Side-chain replacements in a minibinder against S-adenosyl-L-homocysteine hydrolase

The starting design was a 94-residue minibinder modelled against S-adenosyl-L-homocysteine hydrolase, possibly just one domain of it. Nothing here was measured: the structures and all effects on binding are predictions.

Target sequence: MKSIAKLAAVLAAVSTLATFPQTAIAGATDDAAKLRRLDIMLMVSSLRCRFGPDNFQADYSRFATNHSPTMGQAFRTMQADYVARMGPARAKKALDTVSVGMANQYGQGHPWLGCSELKAMTKDLAATQDRARLVAAADEVLADRPAQFASRR

Starting binder: NKLKELIKDIEIEQILDSDDDGVNAALVFRYKGDDAKEKIEEAKKELQDIVKDDDDFDDVEIEDVVKDGDEWKVTVNFGSASQMFNFMRKYLFN

Modelled complex:
């Protein structure tokens, strides 16, 4: 019974979302989007890195298991916000398009983090219980401007 | 699980794109070697068993095993990117 989920024939709005600053989304939704992007980035990177000496599939599996409720809640938060703004049909399309963008951004490699750094980070994040730390990590690894790191702490 | 063991040395490519008509989400399993056809056929069989037994993936389409240059491949087509990520999380990383 995946017929409802099969609204995938809908149009992509990726270009407008890709240029849209995250500050236009409420704080809870912004954090949720960061958490989802972090999860997607680690997942696709884990698959990419699995043939090298820094294979971290086990670490990602632990991260995914330990944070499954947090990641599920993040997705539902994004979904509710999109539904409220554009209705269920358009929300499903927009969420799927955004998820495609997130995965494609990192599927060919992270701009400045190699497999060894991603492994170390995934191990550390799998061990934390602190949601705010996950959001902070997402801010650091999803930034396009590494020179802005460390200014807050 | 059987799939995770079978694919330890199989390349997995994510195909994700979106256009005006919707989202395309697929995983391509490919292998090069003397036993590549047999290996990919075995992976396809396990993928078929998985989607048959899991209602969350009952609309997943698995294409025929085909030769692509010196590789053999099978493509799994998902109804959405989210479904693909859920499949990866549940069966590639579990």
């Amino acid at each position: 019974m995946k017929s409802i989920a099969k609204l995938a024939a809908v149009l992509a709005a990726v270009s407008t979302l890709a240029t849209f600053p995250q500050t236009a989304i409420a704080g809870a939704t912004d954090d949720a989007a960061k958490l989802r992007r972090l999860d997607i980035m680690l997942m696709v990177s884990s698959l990419r890195c699995r043939f090298g000496p820094d294979n971290f599939q086990a670490d990602y599996s632990r991260f995914a298991t330990n944070h499954s409720p947090t990641m599920g809640q993040a997705f539902r938060t994004m979904q509710a916000d999109y539904v409220a703004r554009m209705g269920p049909a358009r929300a499903k399309k927009a969420l799927d398009t955004v998820s495609v963008g997130m995965a494609n951004q990192y599927g060919q490699g992270h701009p400045w983090l190699g497999c060894s750094e991603l492994k170390a980070m995934t191990k550390d994040l799998a061990a934390t219980q602190d949601r705010a730390r996950l959001v902070a990590a997402a801010d650091e690894v999803l930034a396009d401007r590494p020179a802005q790191f460390a200014s807050r702490r | 699980n059987k799939l995770k063991e079978l694919i330890k040395d199989i390349e997995i490519e994510q195909i994700l794109d979106s256009d005006d008509d919707g989202v395309n989400a697929a995983l391509v399993f490919r292998y090069k070697g003397d036993d590549a056809k047999e290996k990919i056929e075995e992976a396809k069989k396990e993928l078929q068993d998985i989607v048959k037994d899991d209602d969350d993936f009952d609309d997943v389409e698995i294409e025929d095993v085909v030769k692509d240059g010196d590789e053999w491949k099978v493509t799994v087509n998902f109804g959405s990117a989210s479904q693909m990520f859920n499949f990866m999380r549940k069966y590639l990383f579990n």

The binder lay against a mostly helical surface. Its third helix placed F85 among target I40, M43, S99 and A103, and M88 against target M43, while R89 formed a salt bridge with target D39. Just past that helix, binder F93 nestled among target M43, S46, L47, Q57 and Y60. The first strand added side-chain contacts from I12, Q14 and L16, and the backbone of binder I7, K8 and I10 hydrogen-bonded to target R50. Each variant was made from, and compared with, the best design so far, called the reference.

I10Y+L92S was predicted to impair binding. Binder position 10 lost its backbone hydrogen bond to target R50, and serine gave up the light touch of L92 on target L47 and Q57. The pose shifted, binder I7 and K8 also lost their bonds to R50, and binder R89 came close to the like-charged target R36. Either replacement could have caused the move. The starting design remained the reference.

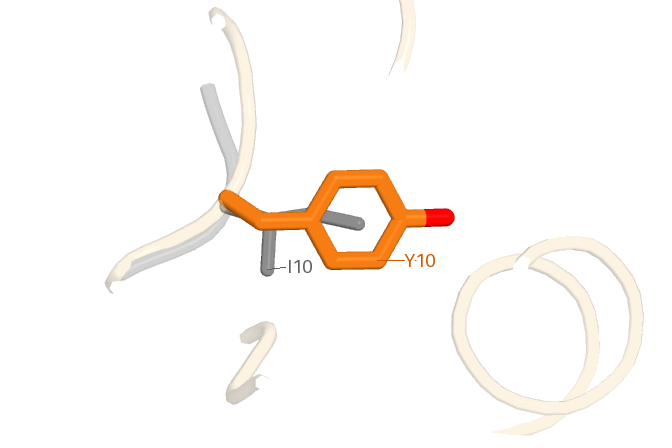
I10Y, with the old binder laid onto the new pose and no target residue near enough to draw; close-ups show the old side chain in gray, the new in orange and target residues in blue. The close-ups each come from a single predicted structure, whose polar contacts are dashed; only those that persist from model to model count as bonds in the text.

Q14F+D56Y left predicted binding about the same. On the binder's first strand, glutamine had rested against target L47, whereas phenylalanine reached target V44 and A103, so one nonpolar contact may simply have been traded for another. Binder R89 gained contact with target M43, and loop position 56 had no lasting partner before or after. Neither replacement was kept.

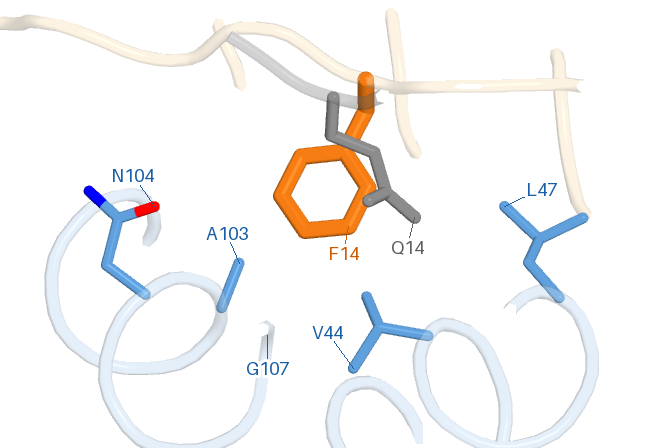
Q14F beside target V44, L47, A103, N104 and G107.

With D9Q+D56L, the modelled interaction got weaker. Binder D9 had grazed target F51, glutamine did not, and neighbouring binder K8 lost its backbone bond to target R50. Position 56 again made no stable contact. A disturbance of the loop that holds R50 was a plausible cause, and the pair was dropped.

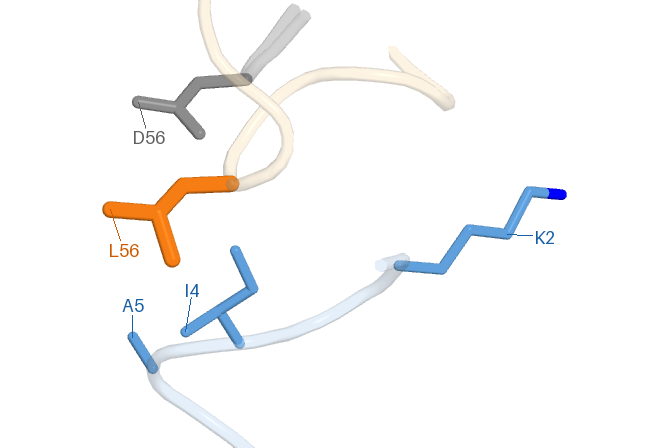
D56L with target K2, I4 and A5.

L16I+D59R was less likely to bind, by the model. Isoleucine preserved the contact of binder L16 with target V100, but the backbone hydrogen bond to target N104 disappeared. Branching closer to the backbone may have nudged the strand. Binder loop position 59 stayed clear of the target, though its charge reversal could also have mattered. The reference was unchanged.

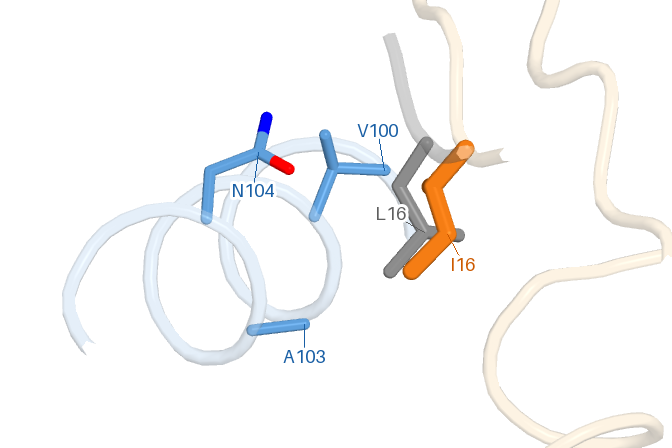
L16I near target V100, A103 and N104.

D49N+S82L brought a large predicted gain. In the binder's third helix, S82 had hydrogen-bonded to target R36. Leucine surrendered that bond and settled against target F75, keeping the backbone bond to target D96. Covering an aromatic ring with a hydrophobic side chain was probably worth more than the polar bond. Position 49, in the second helix, engaged no target residue either way, but its share could not be separated. This variant became the reference.

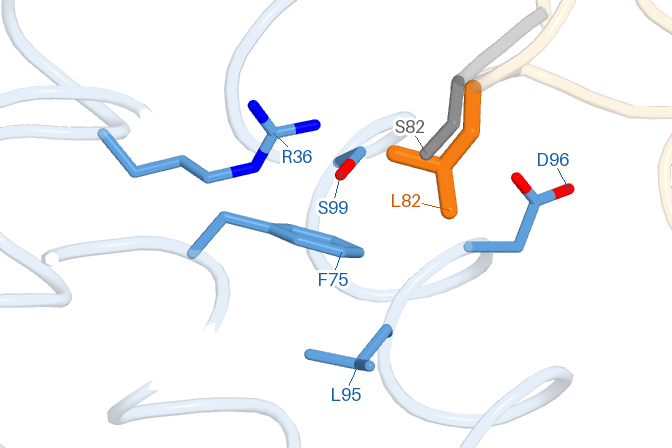
S82L among target R36, F75, L95, D96 and S99.

The modelled interface deteriorated sharply with F85V+F93T. Valine at binder position 85 still met target I40 and M43 but no longer reached S99 or A103. Threonine at 93 retained target M43, L47 and Y60, losing S46, Q57 and the backbone bond to S61. Binder N94 picked up a bond to S61, but binder I7 and K8 let go of target R50, and I12 of target L47. The smaller side chains probably left both sites underfilled, and neither was retained.

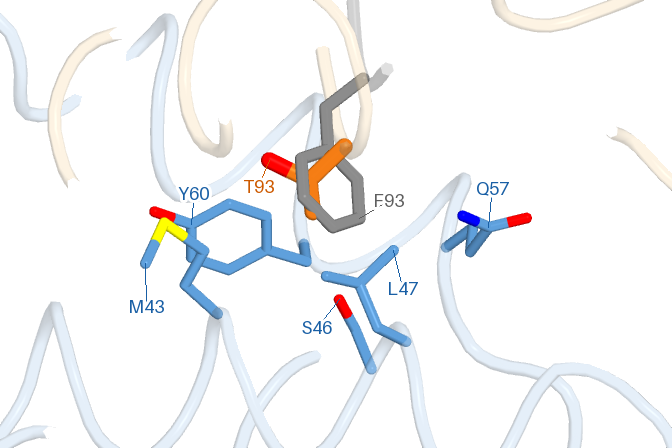
F93T with target M43, S46, L47, Q57 and Y60.

I12Q+Q14L was predicted to impair binding greatly. Binder I12 had lain against target L47 and R50, which the polar glutamine only brushed. Leucine at 14 firmed up a contact with L47 that had become faint in this reference, and binder R89 gained contacts with target M43 and A64. However, the backbone bonds from binder I10 to target R50 and binder L16 to target N104 vanished, as did binder M88's contact with L47. The strand appeared to have loosened, and the variant was set aside.

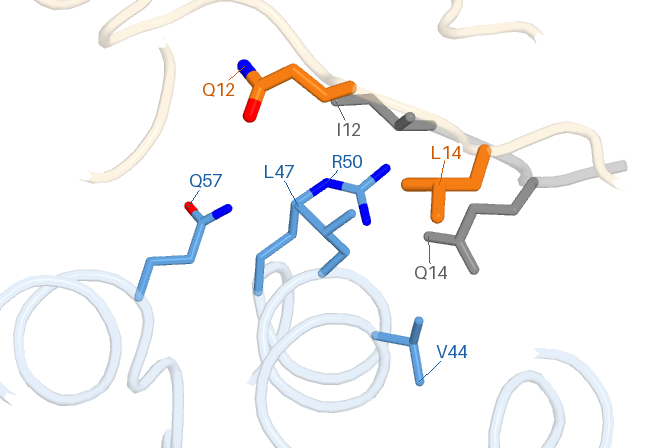
I12Q and Q14L beside target V44, L47, R50 and Q57.

S80I+L92N was far less likely to bind, by the model. Binder S80, in the loop before the third helix, had skimmed target D96, and L92 in this reference leaned on target L47. The variant could not be placed reliably, so its contacts were unknown. A greasy group near an acid and an amide near a leucine were both conceivable mismatches. The reference stood.

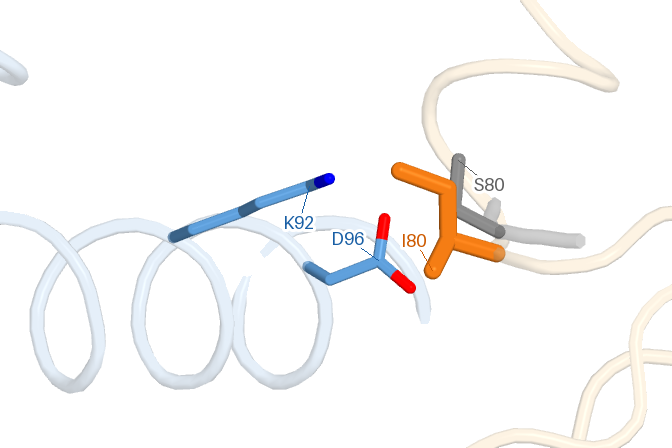
S80I near target K92 and D96, with the variant laid onto the earlier design's pose.

With S18A+F93L, the modelled interface improved. Alanine on the binder's first strand sat snugly against target T97 and V100, which serine had hardly reached; a methyl group plausibly suited those surfaces better than a hydroxyl. Leucine at 93 kept all of phenylalanine's side-chain partners, though not the backbone bond to target S61, suggesting that no ring was needed there. Binder Q14 regained target L47 as M88 lost it, and binder R89 hydrogen-bonded to target Y60. Both replacements entered the reference.

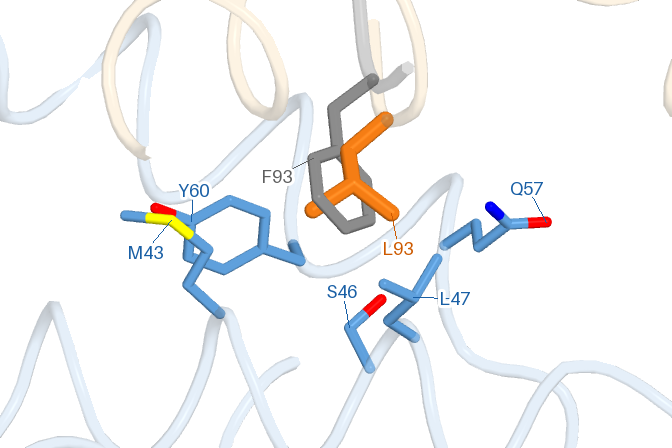
F93L among target M43, S46, L47, Q57 and Y60.

F85M+L93Y gave a predicted loss. Methionine at binder position 85 held target I40, M43 and S99 but missed A103. Tyrosine at 93 added a hydrogen bond to the backbone of target M43 and lost contact with L47. The new bond apparently did not repay the thinner nonpolar contact, although the two effects were not separated. The pair was discarded.

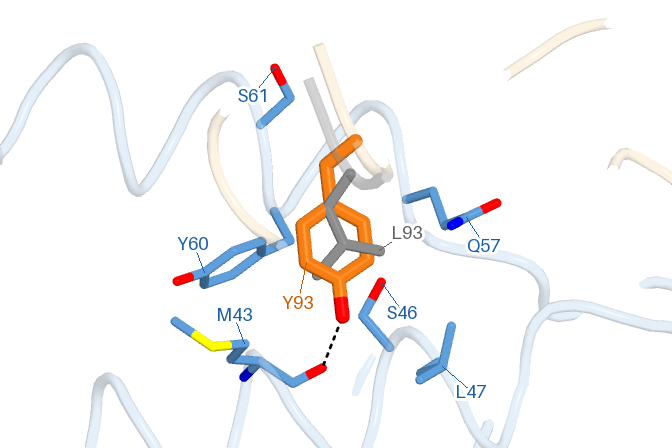
L93Y with target M43, S46, L47, Q57, Y60 and S61.

E11T+Q14D also weakened the modelled interaction. Binder position 11 stayed at the fringe of target R50 and F51. Aspartate at 14 lost glutamine's contact with target L47, although binder M88 regained that residue. A short, charged side chain was probably ill suited to this nonpolar patch, and removing the glutamate near R50 may have contributed. Neither change was carried forward.

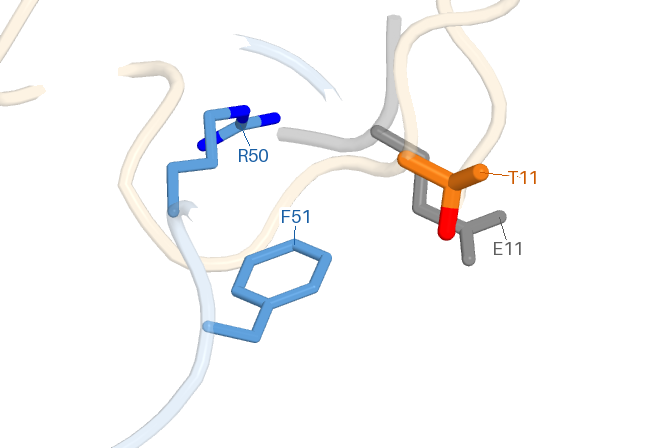
E11T beside target R50 and F51.

E11K+R89H produced a large predicted loss. Histidine at binder position 89 kept contact with target A64 but lost arginine's salt bridge to D39 and hydrogen bond to Y60, as might be expected of a shorter, mostly neutral side chain. Lysine at 11 remained peripheral, yet put a positive charge near target R50. Binder M88 again picked up target L47. Both charge changes could have hurt, and the reference stayed.

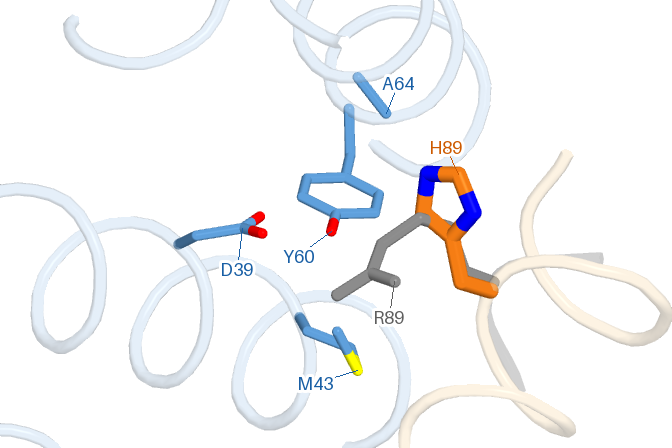
R89H with target D39, M43, Y60 and A64.

I12L+L93S made binding much less likely, by the model. Leucine at binder position 12 still lay along target R50 but lost L47, suggesting that shape mattered as well as hydrophobicity. Serine at 93 retained only target Y60, leaving M43, S46, L47 and Q57 without that partner. As with threonine earlier, a small polar residue seemed unable to fill the site. The variant was not adopted.

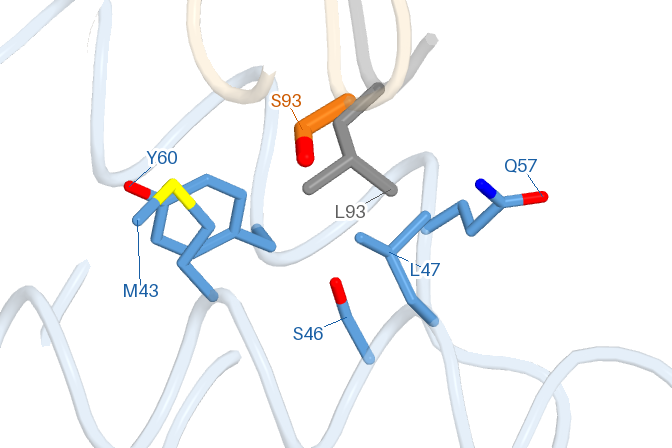
L93S near target M43, S46, L47, Q57 and Y60.

K4S+L92V strengthened the modelled interaction. Serine in the binder's first helix came lightly against target Q57, where lysine had made no lasting contact. Valine kept the backbone bond that L92 made to Q57 in this reference, and binder R89 gained contact with target M43. These small differences did not explain the gain well. The variant became the reference.

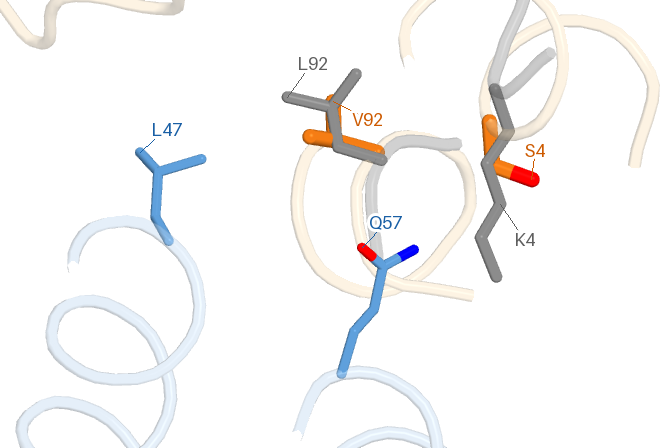
L92V and K4S with target L47 and Q57.

I12E+V92R was predicted to impair binding severely, and no dependable pose emerged. Binder I12 had covered target L47 and R50, and the backbone of V92 had bonded to target Q57. Introducing charges near the nonpolar L47 may have been costly, but there were no reliable contacts to check this against. The reference was retained.

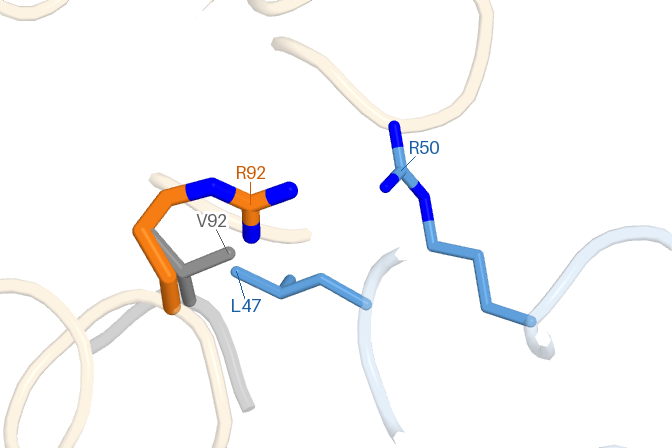
V92R beside target L47 and R50.

The best design overall carried K4S+S18A+D49N+S82L+L92V+F93L. By the model, it was far more likely to bind than the start, and its interface was predicted with confidence. It also showed hydrogen bonds from the backbone of binder D20 to target K93 and from binder N94 to target S61.

Final binder: NKLSELIKDIEIEQILDADDDGVNAALVFRYKGDDAKEKIEEAKKELQNIVKDDDDFDDVEIEDVVKDGDEWKVTVNFGSALQMFNFMRKYVLN

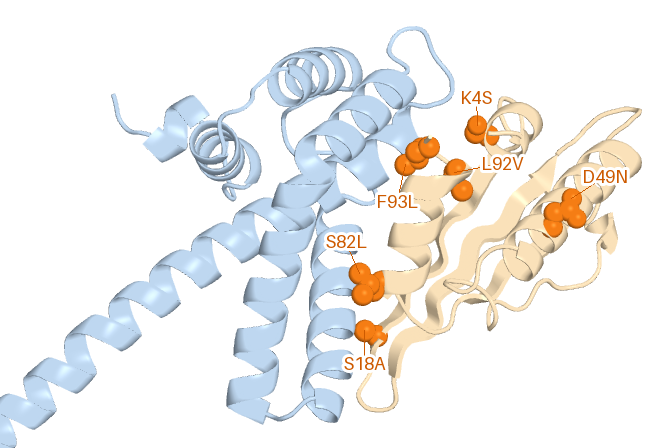
The final complex, with the target in pale blue, the binder in pale orange and side chains that differ from the start as orange spheres.

The predictions favored a binder that covered the target's nonpolar surface around I40, M43 and L47 with well-fitted side chains: phenylalanine at binder position 85, leucine or phenylalanine at 93, and isoleucine at 12. They also favored leucine at 82 against target F75, alanine at 18 against target T97 and V100, and a nonpolar residue such as valine at 92. Around this core, the preferred designs kept binder R89 paired with target D39, and backbone hydrogen bonds to target R50, D96 and N104.

The models argued against shrinking binder positions 85 or 93, placing polar or charged residues at 12 or 92, putting an acid at 14, removing the positive charge at 89, and disturbing the loop that held target R50. Because every variant carried paired replacements, each of these single-position preferences remained an inference.